Target: Late competence development ComFB family protein, from Cyanobacteriota.

Target sequence: MDLYLNALESLVAQEVERQLQNLPPALVAYINSAQAIAYALNRLPPLYATSEEGWNKQQQKAKTQLAQQIESAVKSGLNAVLQNPLKPSTPLQLPPQTAEKYDRQILVNCPQYASVQLWP

Starting nanobody, numbered sequentially along the chain shown: EVQLVESGGGLVQAGGSLRLSCVASGIISFTSLRAWYRQPPGNERDWVATIFSGKPLYADSVKGRFTVSRDNAKNTLYLQMNSLEPEDTATYYCWDWFPNIWGQGTLVTVSS

The predicted pose of the binder on its target:
């Protein structure tokens, strides 16, 4: 099964980390970065790729053309998380066989990339 | 234009108390995060206290001595500072995360 990844995920995660540095240190522990990342990704155009060449092209496009949109979406995501603090929840998990495949491939190709979620 | 105005600073003897106020004026987001920071002479700004989701959070150096509170009707954040020490001498700033602005600061000097 071929992988398909949103090229924005690593860039959004990096921007979340950058903006977290501007918050009070004790507050950062109360923020679930995954929720801010997901919020921001849902407000950005999808940039999926199925090849390493496509991934690199979409990343360059995002860095040159979407930087402001990424910054704004992340600010909105962090604002939403700050207004509605996290409720206890069960983190997403990949299916056992699929999780092993995607974890291995994601770690090799995109070290800062969150695991691809195939949960039904 | 949104502005933050701190007040309540001054000269106080060690062991004394001061109450700082930070009033927000202009068009602002009432859902924003607001905090107290301080900058000791010759040093960088350090976080002091904030309220998050109704819960006060404090830097370790001020726990038990400082109390942060908020009056939403007056759009004001307060910092009650008790048992002041010379090491608390700093310019105290109010900060608002959105729209990411700082007040001009209020000087607190604690003499021994």
């Amino acid at each position: 099964m071929d992988l398909y990844l949103n090229a924005l995920e690593s860039l959004v995660a990096q921007e979340v980390e950058r903006q977290l540095q501007n918050l009070p240190p004790a507050l950062v522990a109360y923020i679930n970065s995954a929720q801010a990342i997901a919020y921001a990704l849902n407000r950005l155009p999808p940039l999926y790729a199925t090849s390493e060449e496509g991934w690199n092209k979409q990343q360059q496009k995002a860095k040159t053309q979407l930087a402001q949109q990424i910054e704004s979406a992340v600010k909105s995501g962090l604002n939403a998380v700050l207004q509605n603090p996290l409720k206890p929840s069960t983190p997403l998990q990949l299916p056992p066989q699929t999780a092993e495949k995607y974890d291995r491939q994601i770690l090799v190709n995109c070290p800062q990339y969150a695991s691809v979620q195939l949960w039904p | 234009e949104v502005q933050l105005v701190e007040s309540g600073g001054g000269l106080v003897q060690a062991g004394g108390s001061l109450r700082l106020s930070c009033v927000a004026s202009g068009i602002i987001s009432f859902t924003s995060l607001r905090a107290w920071y301080r900058q000791p002479p010759g040093n960088e700004r350090d976080w002091v206290a904030t309220i998050f989701s109704g819960k006060p959070l404090y830097a370790d150096s001020v726990k038990g001595r400082f109390t942060v509170s908020r009056d939403n009707a007056k759009n004001t954040l307060y910092l009650q500072m008790n048992s002041l020490e010379p090491e608390d001498t700093a310019t105290y700033y109010c900060w608002d995360w959105f729209p990411n602005i700082w007040g001009q600061g209020t000087l607190v000097t604690v003499s021994s």

Structures and binding outcomes in this document are computational inferences; none was observed in an experiment.

## Candidate 1: T31K and L57G

Where T31->K and L57->G were made together in the starting design, the first parent sequence, this binder's predicted affinity slipped. In the parent sequence, the binder's T31 (CDR1) hydrogen-bonded to and packed against target Q83, while L57 (CDR2) lay against target L27 and Y30. No reliable pose was obtained for the variant, so its new contacts are unknown. Glycine has no side chain with which to cover L27 and Y30, which probably contributed, although the two mutations were not separated. The starting design remained the parent.

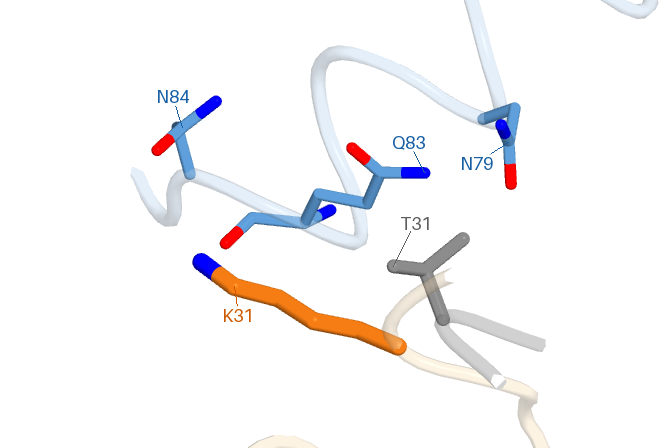
Close-up of T31->K on the binder, laid onto the earlier design's pose, with target Q83, N79 and N84 in blue, the old side chain in gray and the new one in orange. Here and below, any dashes link polar atoms that lie close in one sampled model; some don't hold up in repeat predictions, and the text doesn't count them.

## Candidate 2: L57A and W95Y

Benchmarked against the parent sequence, the variant with L57->A and W95->Y was predicted to rank lower for binding. The binder's L57 had packed on target L27 and Y30, and its W95 (CDR3) on target P24. The model gave no dependable placement for either replacement. Alanine keeps only a stub of leucine's hydrophobic side chain, so weaker coverage of L27 and Y30 is a plausible cause. The pair alone could not show what W95->Y did, and neither mutation was carried forward.

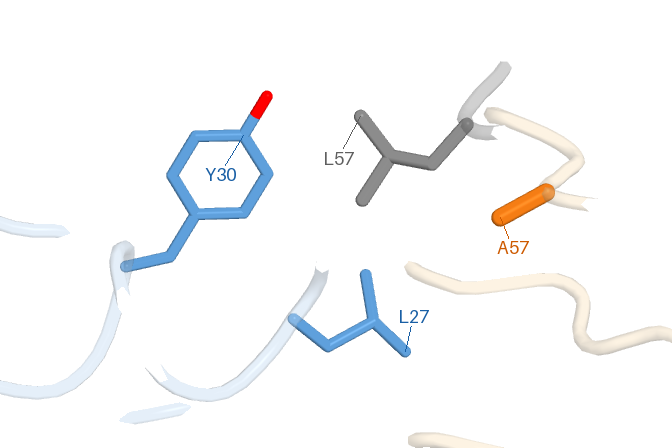
Close-up of L57->A on the binder, with target L27 and Y30.

## Candidate 3: T31L and L57V

Predicted binding to the target was examined for the variant with T31->L and L57->V, and the result was a loss relative to the parent sequence. T31 had offered target Q83 a hydrogen bond as well as packing, and L57 had covered target L27 and Y30. The variant's pose was again too uncertain to read. Valine is shorter than leucine, so it may have reached L27 and Y30 less fully, but the share owed to T31->L stayed open. The parent sequence was kept.

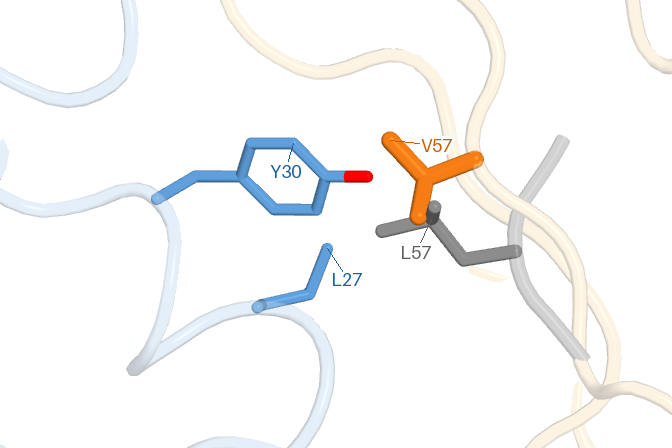
Close-up of L57->V on the binder, with target L27 and Y30.

## Candidate 4: L33A and S53G

L33->A and S53->G, when placed together in the parent sequence, unfavorably shifted predicted binding to the target. The binder's L33 (CDR1) had packed on target P24 and L27, and S53 (CDR2) on target P85. Neither new residue could be placed with confidence. Both mutations remove side-chain bulk, and the larger cut, at L33, falls against hydrophobic target residues; that may explain the drop, though the pair does not divide the blame. The starting design was still the parent.

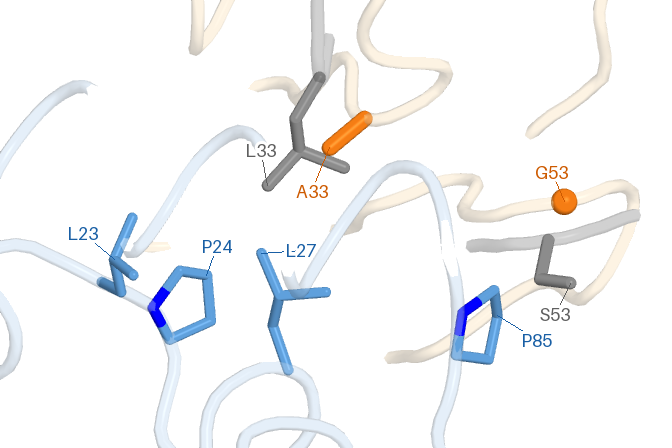
Close-up of L33->A and S53->G on the binder, with target L23, P24, L27 and P85.

## Candidate 5: W95Y

W95->Y, made alone, was expected to improve binding, and it became part of the parent sequence. W95 had packed on target P24; Y95 packed on target N22 instead. Elsewhere, the side chain of the binder's Y37 gained a hydrogen bond to the backbone of N22, T50 gained packing on P24, and the backbone of F98 gained a hydrogen bond to target K75. The contacts between T31 and target Q83 were lost. Tyrosine is smaller than tryptophan and carries a hydroxyl group, which may suit the polar surroundings of N22. Since this mutation did well by itself, L57->A was probably the burden in candidate 2.

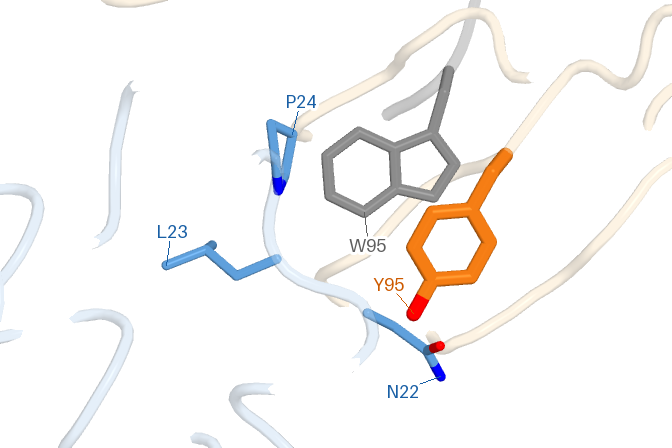
Close-up of W95->Y on the binder, with target N22, L23 and P24.

## Candidate 6: W97L

The computed verdict on W97->L was much reduced binding. In the parent sequence, the side chain of the binder's W97 (CDR3) hydrogen-bonded to the backbone of target Q19 and packed on N22, L23, K75, L78, N79 and L82. Its own backbone also hydrogen-bonded to K75. No trustworthy pose showed what L97 kept. Leucine lacks the broad aromatic surface of tryptophan, a likely reason for the large drop. W97 stayed in the parent.

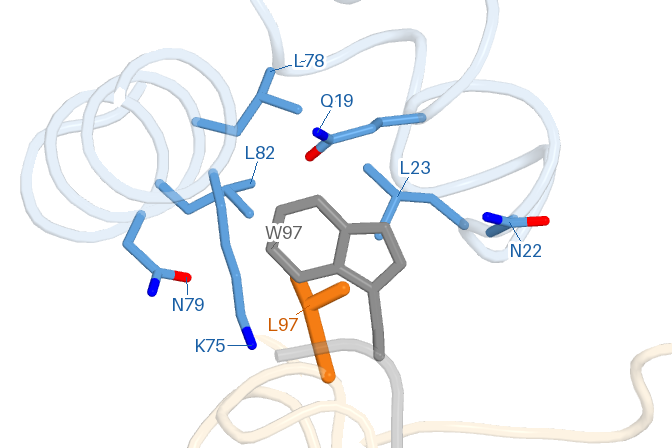
Close-up of W97->L on the binder, with target Q19, N22, L23, K75, L78, N79 and L82.

## Candidate 7: F52I

Where F52->I was made, this binder's predicted affinity slipped badly. The binder's F52 (CDR2) had packed on target L27, Y30 and L82. The variant's pose was not reliable enough to list replacement contacts. Isoleucine is hydrophobic too, so greasiness alone was apparently not sufficient; the missing aromatic ring is the likelier problem. The parent sequence kept F52.

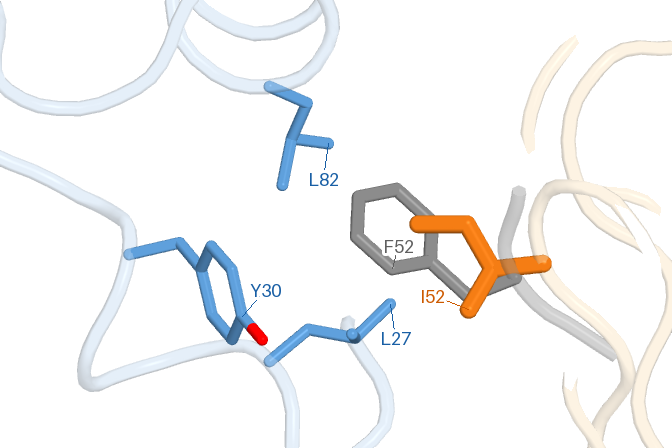
Close-up of F52->I on the binder, laid onto the earlier design's pose, with target L27, Y30 and L82.

## Candidate 8: L57Y and W97F

Benchmarked against the parent sequence, the variant with L57->Y and W97->F was predicted to rank higher for binding, and both mutations were carried forward. L57 had packed on target A26 and L27; Y57 kept those contacts and added a hydrogen bond to target Y30. F97 retained packing on target N22, L23 and L82 and gained Q19 and L20, but gave up K75, L78 and N79 along with both of W97's hydrogen bonds. The neighboring F98 gained packing on L82. The new polar contact at Y30 may have helped, while F97 preserved an aromatic ring. The gain belongs to the pair, as neither mutation was tried alone.

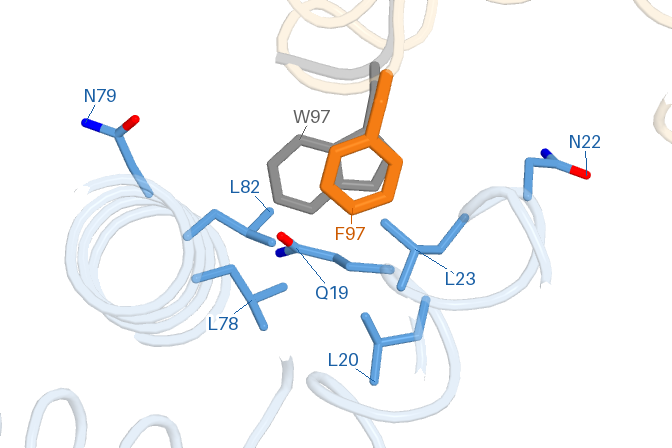
Close-up of W97->F on the binder, with target Q19, L20, N22, L23, L78, N79 and L82.

## Candidate 9: Y95W and F97M

Predicted binding was examined for the variant with Y95->W and F97->M, and the result was a large loss relative to the parent sequence. Y95 had packed on target N22, and F97 on target Q19, L20, N22, L23 and L82. Neither substitute was placed confidently. Methionine has no aromatic ring, which fits the earlier drop with leucine at position 97, but the return to tryptophan at 95 may have cost binding as well. Both residues of the parent were retained.

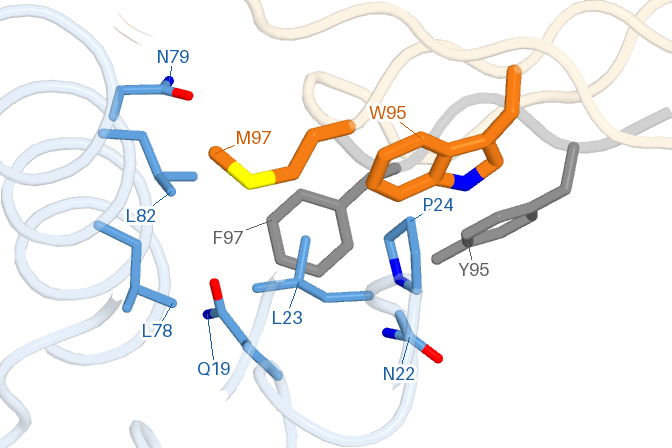
Close-up of Y95->W and F97->M on the binder, with target Q19, N22, L23, P24, L78, N79 and L82.

## Candidate 10: A35L

A35->L, when placed in the parent sequence, unfavorably shifted predicted binding to the target. A35 (CDR1) had only grazed target P24, whereas L35 packed on L23 and P24. Other contacts appeared too: T31 hydrogen-bonded to target Q83, L33 reached L23, and N100 hydrogen-bonded to N22. Against these, the binder's W47 lost target P25 and A26, and T50 lost P24. Leucine's extra bulk may have disturbed these neighbors, though the mixed contact changes do not settle the matter. A35 was kept.

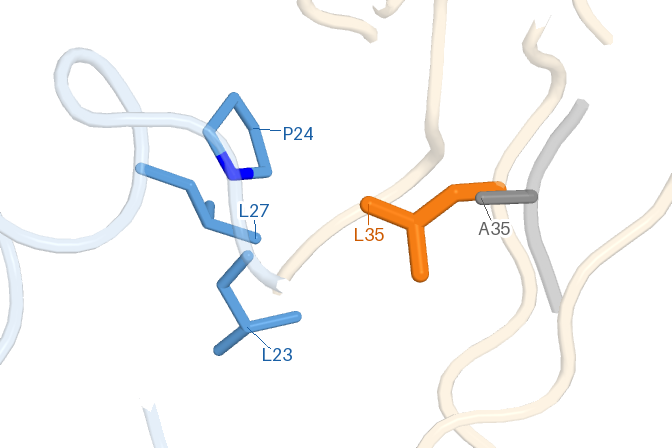
Close-up of A35->L on the binder, with target L23, P24 and L27.

## Candidate 11: T31V and F98L

T31->V and F98->L together were expected to improve binding, and both entered the parent sequence. T31 had packed only on target N79. V31 packed on N79, L82 and Q83, and its backbone hydrogen-bonded to N79. L98 kept F98's packing on target L78, N79 and L82 but lost the backbone hydrogen bond to K75. Nearby, the binder's F30 gained target K75 and N79, and L33 gained L82. Valine's hydrophobic side chain is a reasonable match for L82, but the benefit cannot be assigned to one mutation.

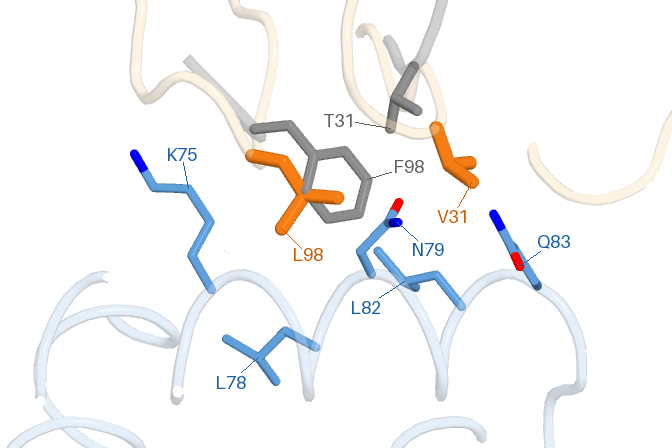
Close-up of T31->V and F98->L on the binder, with target K75, L78, N79, L82 and Q83.

## Candidate 12: L33T and K55R

The computed verdict on L33->T with K55->R was much reduced binding. T33 still packed on target P24 and L27 but lost L82. Elsewhere, the binder's T50 lost L27 and F97 lost N22. Position 55 (CDR2) had no steady target contact before or after. Threonine is smaller and more polar than leucine, which probably weakened the hydrophobic contact, though a contribution from K55->R was not ruled out. The parent was unchanged.

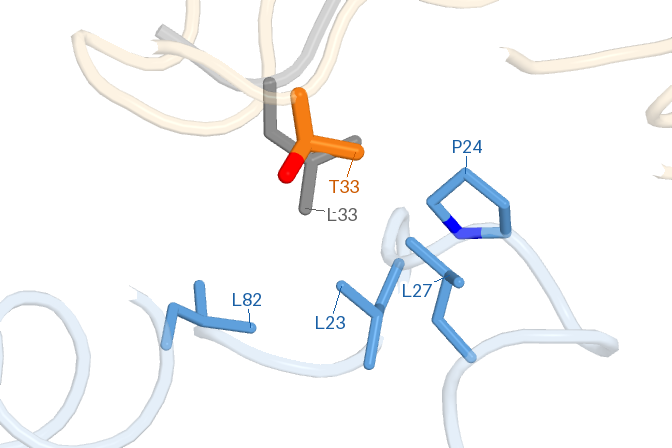
Close-up of L33->T on the binder, with target L23, P24, L27 and L82.

## Candidate 13: V31D

Where V31->D was made, this binder's predicted affinity slipped sharply. V31 had packed on target N79, L82 and Q83, with a backbone hydrogen bond to N79. The pose of the variant was unclear, so the fate of these contacts is unknown. Aspartate puts a negative charge where the parent had a hydrophobic side chain near L82, a probable source of the penalty. V31 was retained.

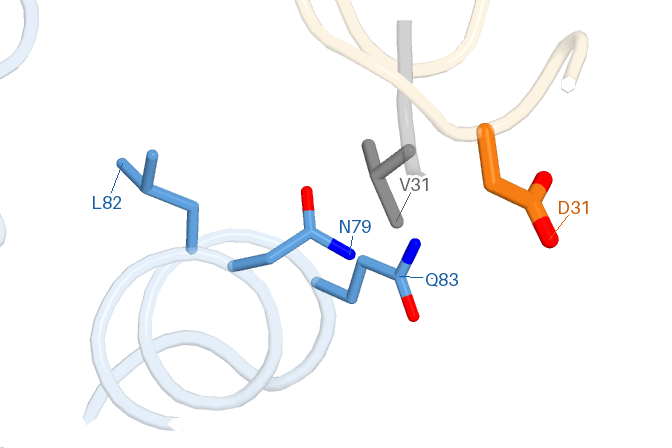
Close-up of V31->D on the binder, with target N79, L82 and Q83.

## Candidate 14: L33I and F97S

Benchmarked against the parent sequence, the variant with L33->I and F97->S was predicted to rank far lower for binding. L33 had packed on target P24, L27 and L82, and F97 on target Q19, L20, N22, L23 and L82. Neither new side chain had a dependable position. Serine is small and polar, so it could not replace phenylalanine's aromatic surface; whether L33->I added to the loss is unresolved. Neither mutation was kept.

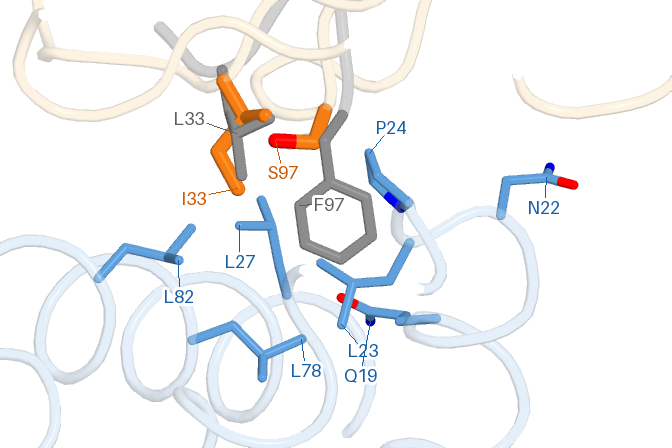
Close-up of L33->I and F97->S on the binder, laid onto the earlier design's pose, with target Q19, N22, L23, P24, L27, L78 and L82.

## Candidate 15: K55R and P99L

Predicted binding was examined for the variant with K55->R and P99->L, and the result was a large loss relative to the parent sequence. Neither K55 nor P99 (CDR3) had held a steady contact with the target, and the variant's pose was not dependable. The contacts therefore do not explain the drop, and the pair does not show which mutation mattered more. The parent kept both original residues.

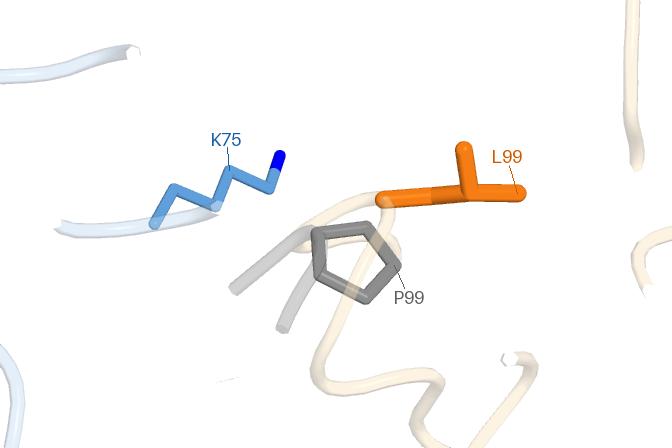
Close-up of P99->L on the binder, with target K75.

## Candidate 16: N100D

N100->D, when placed in the parent sequence, shifted predicted binding to the target strongly in the unfavorable direction. The binder's N100 (CDR3) had made only marginal contact with target N22, and D100 was not confidently placed. The mutation exchanges a neutral side chain for a negatively charged one of similar size, so charge is the likelier culprit, but so slight a contact explains little of so large an effect. N100 stayed.

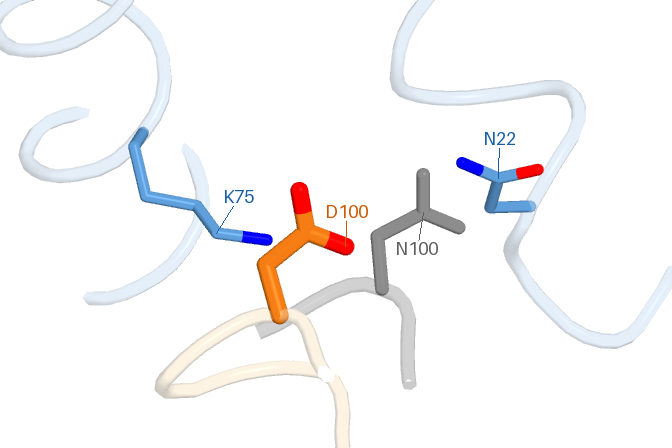
Close-up of N100->D on the binder, with target N22 and K75.

## Candidate 17: V31D and Y57L

V31->D with Y57->L was expected to weaken binding greatly. D31 packed only on target Q83, with a backbone hydrogen bond there, and lost N79 and L82. L57 kept target L27 but lost A26 and both the packing and the hydrogen bond to Y30. Among neighbors, F30 lost K75, T50 lost L27, and F97 exchanged Q19 for L78. The charge at position 31 probably weighed heavily, since V31->D alone had already fared far worse; the share due to Y57->L was not isolated. The parent stood.

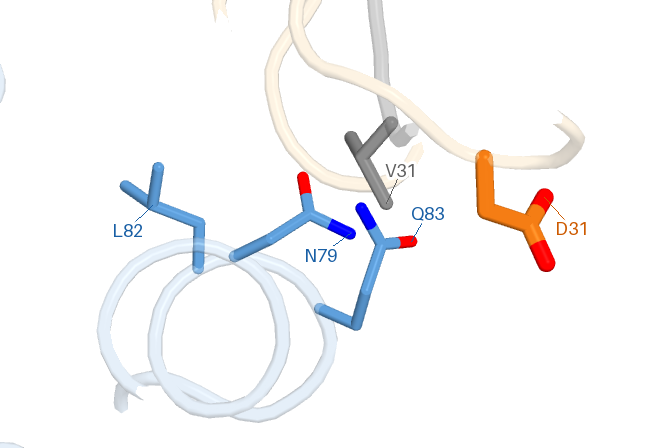
Close-up of V31->D on the binder as modelled alongside Y57->L, with target N79, L82 and Q83.

## Candidate 18: Y95W

The computed verdict on Y95->W, made alone, was much reduced binding. Y95 had packed on target N22, and no reliable pose showed where W95 would sit. Tryptophan is larger and lacks tyrosine's hydroxyl group, so it may suit the space beside N22 poorly. This agrees with the improvement seen when W95 was first changed to tyrosine, and it suggests that Y95->W was harmful in candidate 9 too. Y95 remained in the parent.

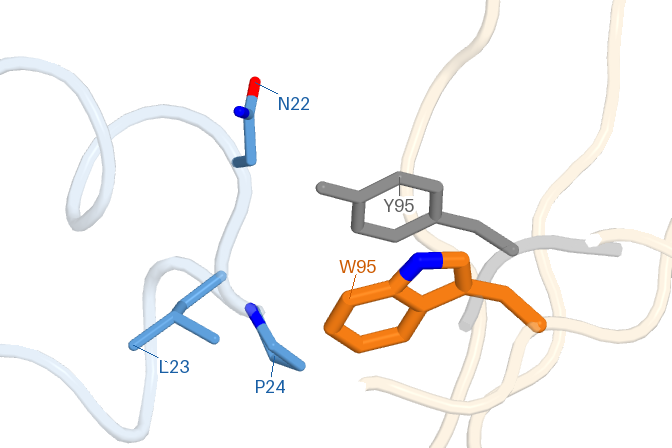
Close-up of Y95->W on the binder, with target N22, L23 and P24.

## Candidate 19: L98V

Where L98->V was made, this binder's predicted affinity slipped by a wide margin. L98 had packed on target L78, N79 and L82; V98 kept only N79. The binder's F30 also lost target K75 and N79, and V31 lost its backbone hydrogen bond to N79. Valine's shorter side chain probably filled the space beside L78 and L82 less well. L98 was retained.

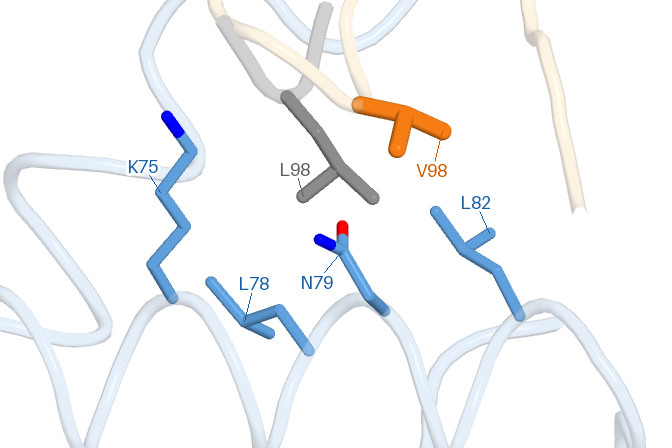
Close-up of L98->V on the binder, with target K75, L78, N79 and L82.

## Final design

The last parent sequence was the best overall. It carried T31->V, L57->Y, W95->Y, W97->F and F98->L, and was predicted to bind far better than the starting design. Its modelled interface was moderately confident.

Final nanobody sequence: EVQLVESGGGLVQAGGSLRLSCVASGIISFVSLRAWYRQPPGNERDWVATIFSGKPYYADSVKGRFTVSRDNAKNTLYLQMNSLEPEDTATYYCYDFLPNIWGQGTLVTVSS

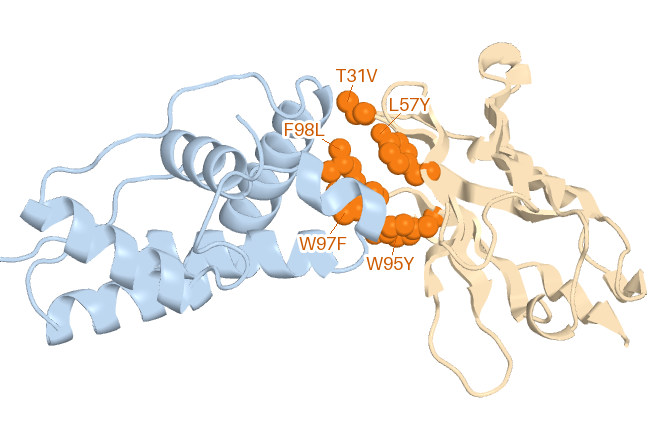
The whole final complex, with the target in pale blue, the binder in pale orange and the side chains that differ from the start as orange spheres.

## What this target favors in a binder

The predictions favor a largely hydrophobic binding surface with a few well-placed polar groups. At position 97, an aromatic side chain is the safest choice: phenylalanine was carried forward, leucine alone fared far worse, and methionine and serine appeared only in losing pairs. F52 also appears to need its aromatic ring against target L27, Y30 and L82.

Position 95 favors tyrosine beside target N22; tryptophan was the poorer choice in direct comparisons both ways. At position 57, tyrosine can cover A26 and L27 while hydrogen-bonding to Y30. Smaller residues there appeared only in losing pairs, so their individual costs are less certain.

Leucine is favored at position 98, where valine lost contact with L78 and L82. It is also the best-supported choice at position 33, facing P24, L27 and L82, although alanine, threonine and isoleucine were never tested there alone. Valine suits position 31 in the final design, while aspartate should be avoided.

Small A35 is preferable to leucine, and neutral N100 to aspartate, even though neither original residue made much contact. K55 and P99 are best left alone until their mutations are tested separately. W47 and Y37 also contribute modelled contacts, to P24, P25 and A26 and to the backbone of N22 respectively, but no mutation tested either one.